# Substitutions in a minibinder against human neurotrophin-3

Neurotrophin-3 target: YAEHKSHRGEYSVCDSESLWVTDKSSAIDIRGHQVTVLGEIKTGNSPVKQYFYETRCKEARPVKNGCRGIDDKHWNSQCKTSQTYVRALTSENNKLVGWRWIRIDTSCVCALSRKIGRT

Starting binder: GIVKNPFPVGLEYKGKLYLVIMDEEVKEDGNTYTDVEVRAPGKKAKRQRVRVKDKKAEVVESDSDGKASLIIFVDDGDNAYPVQLNLDDDDQ

Computed backbone of the complex, before any changes:
Amino acid sequence: YAEHKSHRGEYSVCDSESLWVTDKSSAIDIRGHQVTVLGEIKTGNSPVKQYFYETRCKEARPVKNGCRGIDDKHWNSQCKTSQTYVRALTSENNKLVGWRWIRIDTSCVCALSRKIGRT
Amino acid sequence: GIVKNPFPVGLEYKGKLYLVIMDEEVKEDGNTYTDVEVRAPGKKAKRQRVRVKDKKAEVVESDSDGKASLIIFVDDGDNAYPVQLNLDDDDQ
Repeated sequence: YAEHKSHRGEYSVCDSESLWVTDKSSAIDIRGHQVTVLGEIKTGNSPVKQYFYETRCKEARPVKNGCRGIDDKHWNSQCKTSQTYVRALTSENNKLVGWRWIRIDTSCVCALSRKIGRT
Repeated sequence: GIVKNPFPVGLEYKGKLYLVIMDEEVKEDGNTYTDVEVRAPGKKAKRQRVRVKDKKAEVVESDSDGKASLIIFVDDGDNAYPVQLNLDDDDQ
């Protein structure tokens, strides 16, 4: 528990990690359809490679009952990765290359729901 | 509905990682434009408006922040075309 304490005495509710994703080959677009992500584009000389900076939860339950610092008598809690849209070079049916909005992981947030009927 | 809080992609070209935002097309005065914002490593972000004409793109606006180049793609709805953006000040 104390190992996650910041130097200012603050605790993270959820733990996250950020990384460059270098091998994305498919994604879900803003319409909810699967598209192919172009990881490497030939240009006649050096290729262009497409990477995504993503942030996701390290784990859904950093403490026994979910997120840190949540009253587990009244709440179910879980750290969940949230997504945003980025406009990326993609293809559909292997021929329709274009810039499309796709979902990428952008943050880790604590999701709460109330417990029902508990004492 | 279009999200107006754009998040960049990373495009690696010749060992450098550029942060690129490709905006949606805008029609003005019978012309079609796409705005591209590019940040080279260690450089200020540079914004260029690209005009799409006859299924080709050309830079409408240039900025002399420093020397860099990048290959990007501009589409016409059917195909994507490679366009080299000169991010350097050699074209002053």

All structures and changes in binding described here are computed predictions, unconfirmed by measurement.

## F7Y/V9I

Q: After F7Y/V9I, how well does this binder bind?

A: About as well as before, the prediction suggests. In a loop, Y7 adds target T84 and V86 to its I104 contact. On strand 1, I9 reaches beyond target F52 to Q50, V86, A88 and W99. Despite this wider contact, the start remains the best design so far.

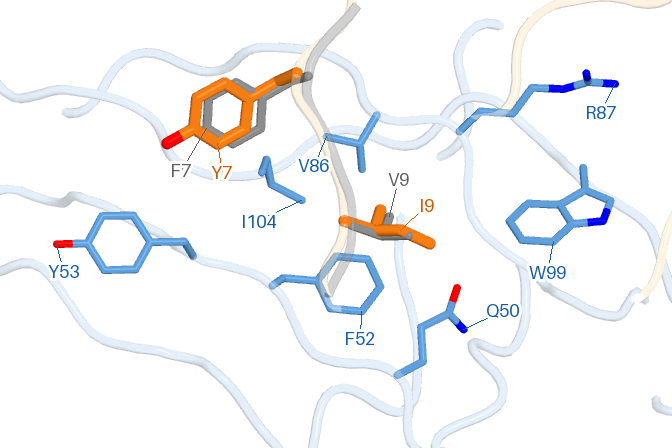
F7Y/V9I near target F52, V86 and I104, with old side chains gray, new ones orange and target residues blue. Throughout, dashed lines are the polar contacts of just the one model drawn; the description keeps to bonds found in a majority of the models.

## P6S/D75Q

Q: What effect does P6S/D75Q have?

A: Favourable: predicted binding improves, and both substitutions carry forward. Loop position 6 makes no lasting contact either way. On strand 7, D75 only grazes target V97, whereas Q75 lies against G98 and W99 and hydrogen-bonds to the W99 backbone. Binder I71 also engages target T43. Closer seating of this strand may explain the gain, though neither substitution is tested alone.

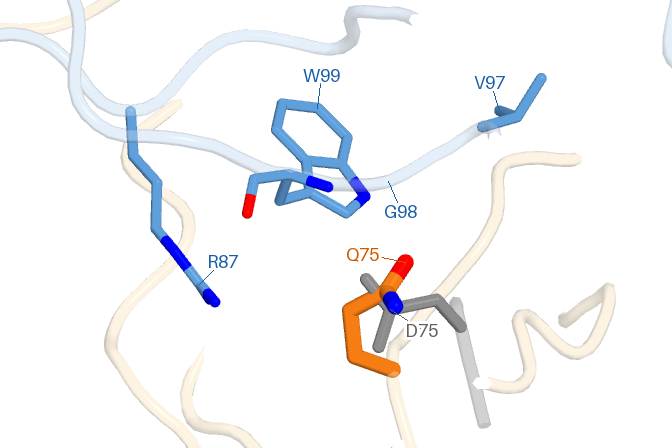
D75Q near target V97, G98 and W99.

## V9H/D23R

Q: Would skipping V9H/D23R mean missing a better binder?

A: No, predicted binding falls sharply. Beforehand, V9 touches target F52, V86 and A88, and loop residue D23 makes a backbone hydrogen bond to target R87. The mutant cannot be placed reliably, so polar histidine among hydrophobic groups and repulsion between arginines are only possible causes.

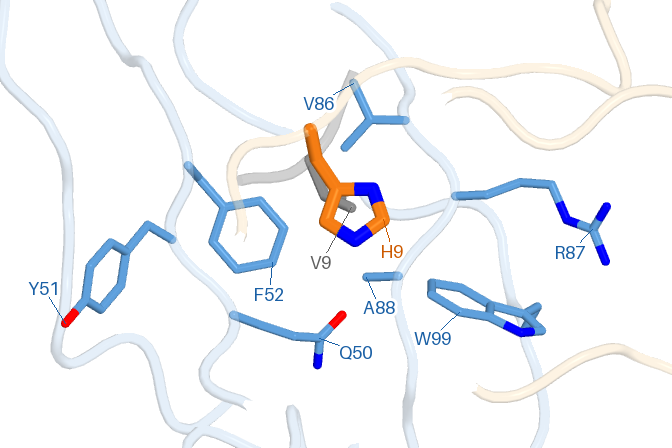
V9H near target F52, V86 and A88.

## V9I/I71P

Q: How would you describe the impact of V9I/I71P?

A: Positive, as modelled, and this becomes the best design so far. The larger I9 keeps target F52 and V86 and exchanges A88 for Q50 and W99. On strand 7, proline gives up packing and a backbone hydrogen bond with target T43 to rest on V48. Since V9I brings no gain alongside F7Y, the proline or the combination may matter.

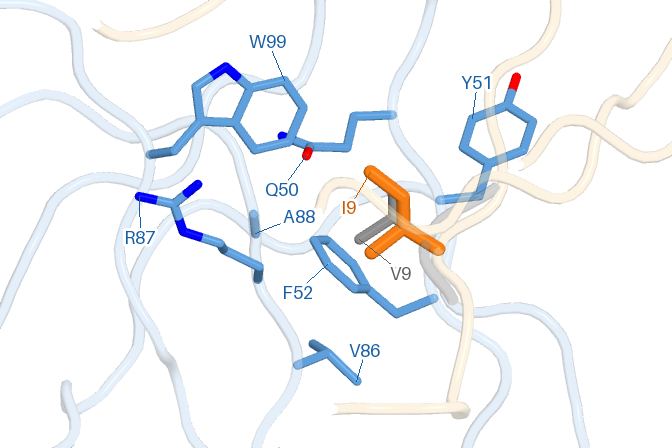
V9I near target Q50, F52, V86 and W99.

## N5W/G10I

Q: Does N5W/G10I strengthen, weaken or preserve binding?

A: It greatly weakens predicted binding. Loop residue 5 trades a hydrogen bond to the target's Y85 backbone for contact with W101. On strand 1, I10 keeps the backbone pairing with target Y51 but adds a side chain against W20 and Y51. The binder shifts, perhaps to accommodate the bulk, and its F7 leaves target V86 and I104.

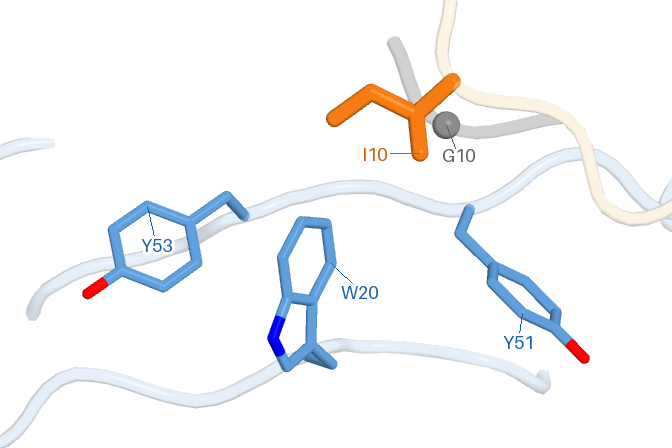
G10I near target W20 and Y51.

## N5F/L17V

Q: Consider N5F/L17V. Does it raise, lower or preserve binding?

A: It preserves predicted binding and is not kept. F5 replaces the hydrogen bond to target Y85 with aromatic packing on Y85 and W101. On strand 2, V17 keeps target W20 and adds Y51. Binder E24 loses target R87 and W101, possibly offsetting these additions.

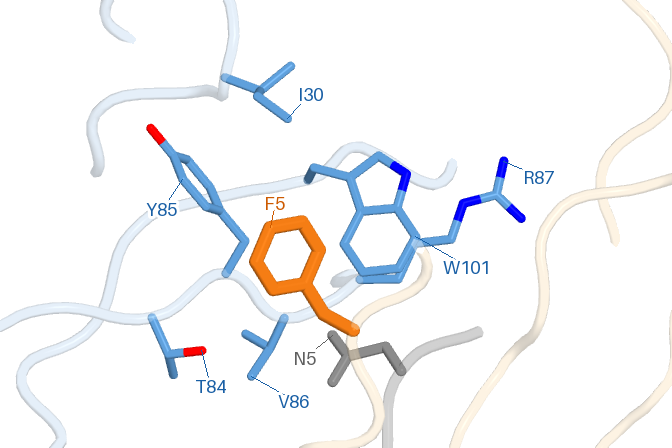
N5F near target Y85 and W101.

## G10M/A80Q

Q: How well does the G10M/A80Q mutant bind?

A: Less well than the best design so far, by prediction. On strand 8, Q80 hydrogen-bonds to the backbone of target V97, a residue alanine only brushes. M10 lies against target W20 and Y51, while binder L17 and L19 lose W20, suggesting that methionine displaces useful packing.

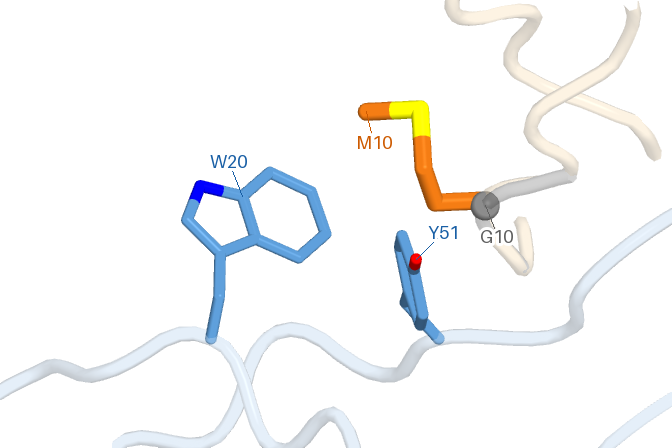
G10M near target W20 and Y51.

## G10V/D78E

Q: How would you characterise the effect of G10V/D78E?

A: Very unfavourable: modelled binding suffers badly. Loop residue 78 stays at the fringe, near target L96. V10 meets target W20 and Y51, and the binder shifts, again pulling its F7 from target V86 and I104. Even a small side chain seems too much in glycine's place.

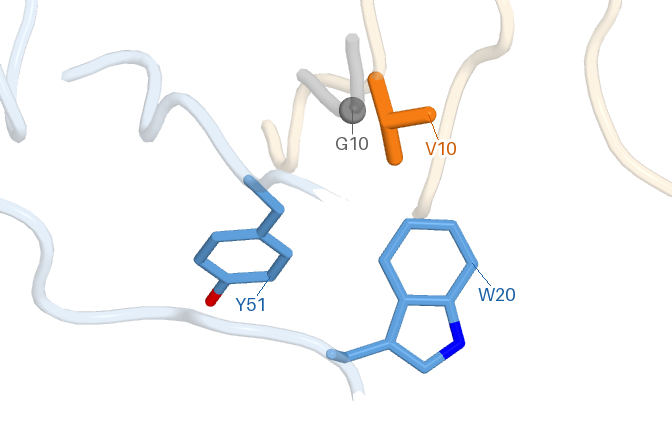
G10V near target W20 and Y51.

## F7P/F73L

Q: Would skipping F7P/F73L mean missing a better binder?

A: Yes, predicted binding is slightly better, and both substitutions carry forward. P7 keeps target V86 and swaps I104 for T84. On strand 7, L73 loses target T43 but retains hydrophobic contact with I41 and L89 and the backbone hydrogen bond to W99. Binder S6 now touches target W101. These exchanges do not clearly explain the small gain.

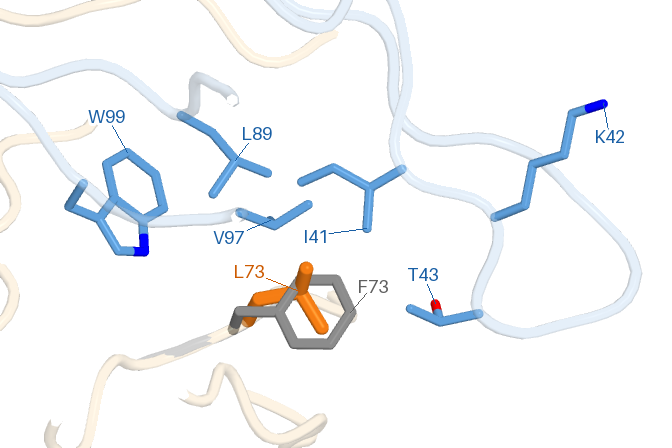
F73L near target I41, L89 and W99.

## S6E/I9D

Q: What is the likely impact of S6E/I9D?

A: Strongly negative, as computed. E6 touches target W101 as serine does, but D9 keeps only target Q50, losing F52, V86 and W99. A short, charged side chain probably suits this hydrophobic patch poorly, because burying it means stripping away water.

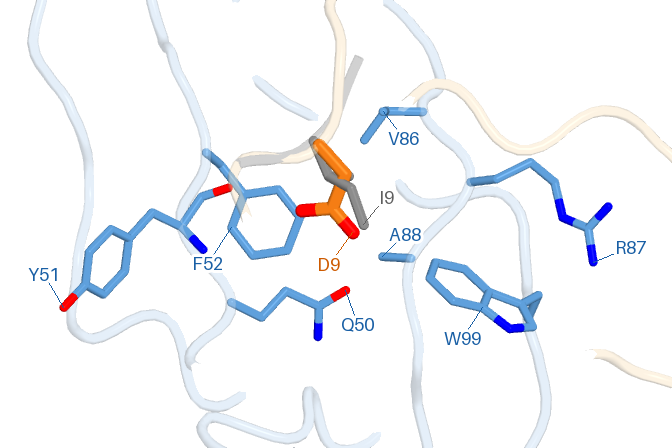
I9D near target Q50, F52, V86 and W99.

## V3P/E25P

Q: Would you expect V3P/E25P to strengthen, weaken or preserve binding?

A: It preserves binding, by this prediction, and is not kept. Both positions lie in loops. P3 adds target Y85 to its W101 contact, while P25 loses glutamate's salt bridge with target R87. The changes may cancel, or both may be minor.

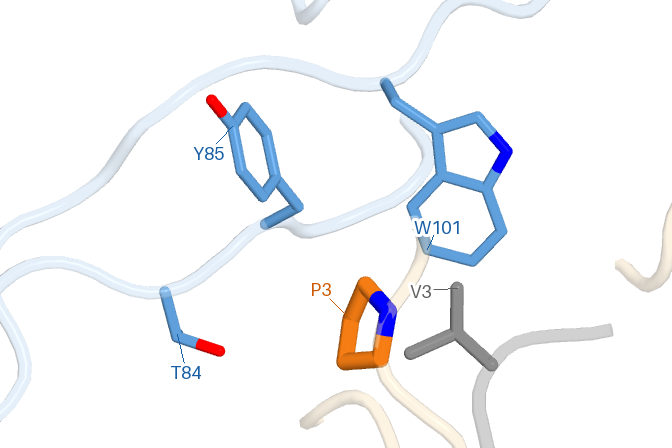
V3P near target Y85 and W101.

## L11N/M22L

Q: Does L11N/M22L raise, lower or preserve binding?

A: It lowers predicted binding steeply. In the best design so far, L11 on strand 1 rests against target V48 and Q50, and M22 on strand 2 against target W99. Polar asparagine may forfeit leucine's packing, but no dependable model of the complex emerges to show it.

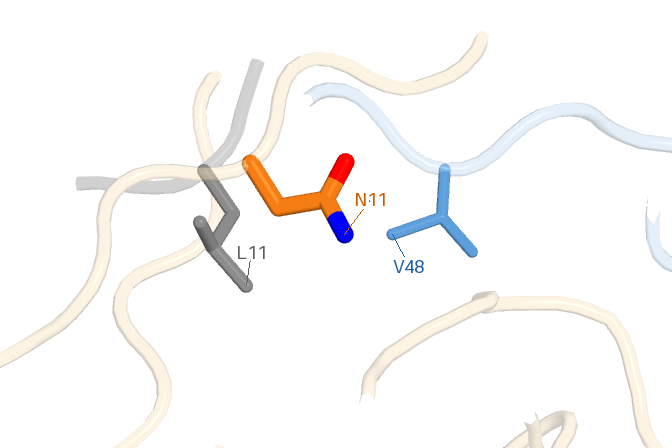
L11N near target V48, with the old binder laid onto the new pose.

## E12W/E25D

Q: After E12W/E25D, how well does the binder bind?

A: About as well as before, as modelled, so neither is kept. On strand 1, W12 retains backbone pairing with target K49 and packing on Y51, but loses the hydrogen bond to Y51. The shorter D25 still forms a salt bridge with target R87.

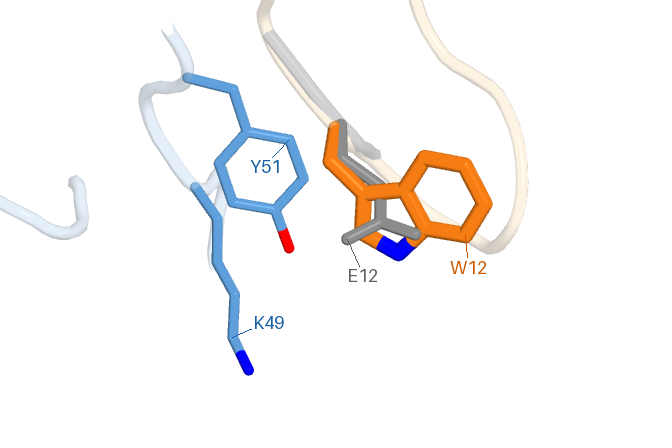
E12W near target K49 and Y51.

## I9L/P71L

Q: What effect does I9L/P71L have?

A: Unfavourable: predicted binding suffers. L9 exchanges target V86 for A88, and L71 moves from target V48 to T43. Binder P7 also loses target V86. Leucine's branching may fit less well than isoleucine's, though removing the proline could equally be responsible.

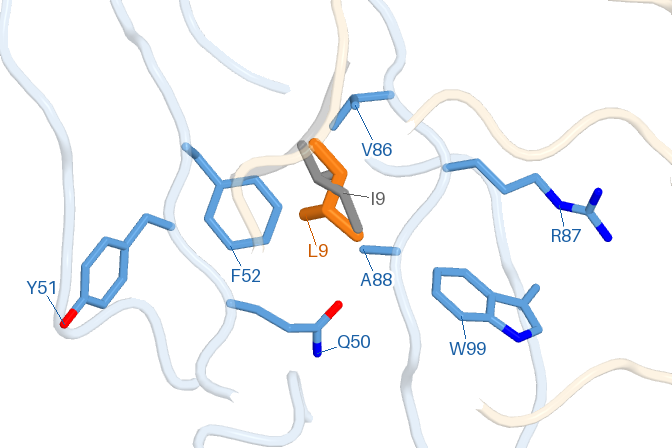
I9L near target F52, V86 and A88.

## D23T/Q75D

Q: Would skipping D23T/Q75D mean missing a better binder?

A: No, predicted binding is about the same, and neither is kept. T23 loses the backbone hydrogen bond to target R87. D75 retains contact with target G98 and the bond to the W99 backbone, so these apparently do not require glutamine here.

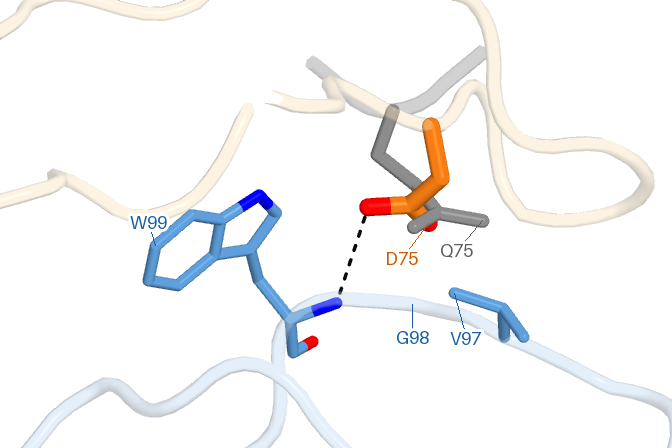
Q75D near target G98 and W99.

## S6Q/K14Y

Q: How would you describe the impact of S6Q/K14Y?

A: Negligible, by prediction, and the best design so far stands. Q6 keeps target W101 and adds a hydrogen bond to the R87 backbone, which may merely replace one to water. Loop residue Y14 touches target S46, as lysine does.

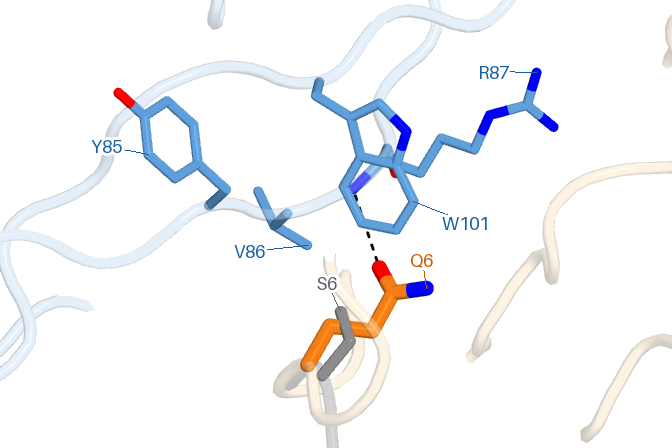
S6Q near target R87 and W101.

## I9M/M22Y

Q: Does I9M/M22Y strengthen, weaken or preserve binding?

A: It weakens computed binding severely. M9 keeps target Q50, F52 and V86 but loses W99, while Y22 keeps target W99 and adds R87. Binder E24 trades packing on target R87 and W101 for a salt bridge with R87. Methionine's flexibility or tyrosine's bulk could be unsettling the fit.

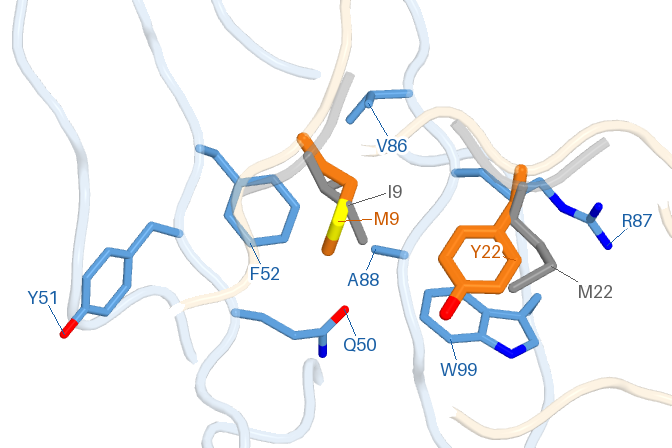
I9M/M22Y near target F52, R87 and W99.

## V3P/P7L

Q: Consider V3P/P7L. Does it raise, lower or preserve binding?

A: It preserves predicted binding and is not carried forward. P3 again adds target Y85, while L7 keeps target T84 but loses V86. This binder loop appears to tolerate several nonpolar shapes.

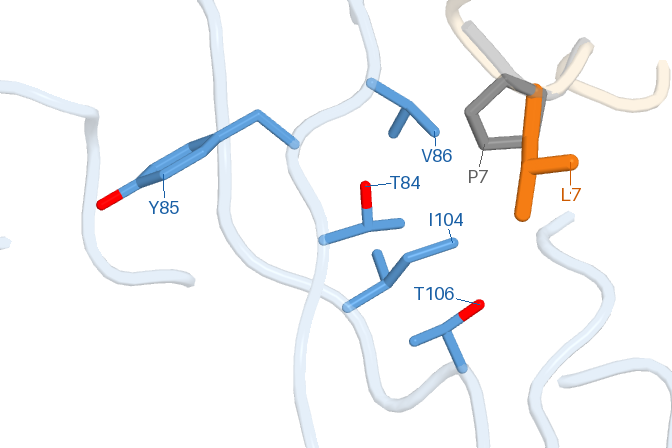
P7L near target T84 and V86.

## M22V/E25Q

Q: How well does the M22V/E25Q mutant bind?

A: About as well as the best design so far, by prediction, and it is not kept. V22 still touches target W99 and gains a backbone hydrogen bond to R87. Neutral Q25 loses the salt bridge with target R87, again suggesting that this charge pair is dispensable.

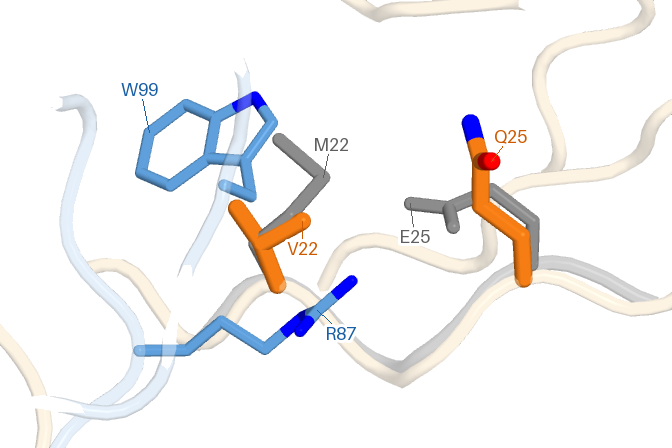
M22V/E25Q near target R87 and W99.

## What neurotrophin-3 wants from a binder

The best design overall carries P6S/F7P/V9I/I71P/F73L/D75Q and is predicted to bind far better than the start.

Final binder: GIVKNSPPIGLEYKGKLYLVIMDEEVKEDGNTYTDVEVRAPGKKAKRQRVRVKDKKAEVVESDSDGKASLPILVQDGDNAYPVQLNLDDDDQ

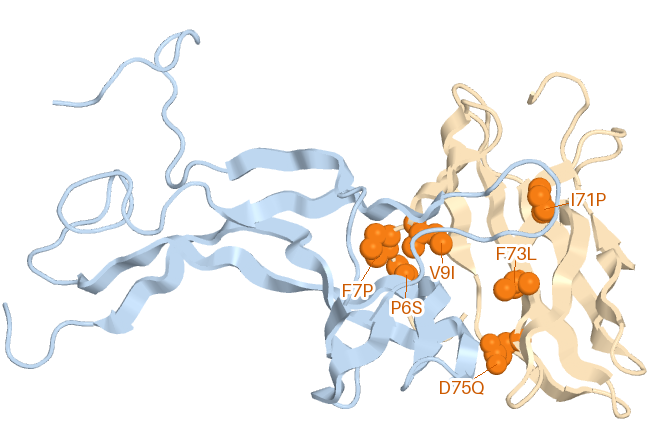
The final complex, with the target pale blue, the binder pale orange and side chains that differ from the start as orange spheres.

The predictions favour a binder whose strand 1 pairs, through the backbones of positions 10 and 12, with target Y51 and K49. Along it they favour a beta-branched hydrophobic residue at 9, such as isoleucine against target F52, V86 and W99, followed by glycine at 10 and leucine at 11, the last against target V48 and Q50. Glycine seems to leave room for binder L17 and L19 to reach target W20.

Strand 7 supplies another contact surface, with P71 on target V48, hydrophobic L73 on target I41 and L89, and hydrogen bonds from positions 73 and 75 to target W99. Methionine or valine at binder position 22 also covers that tryptophan. Loop positions 3, 7, 14 and 25 appear more forgiving.

The predictions argue against larger residues at 10, polar or charged ones at 9 and 11, and possibly leucine or methionine at 9 and tyrosine at 22. Each of these preferences is inferred from paired substitutions.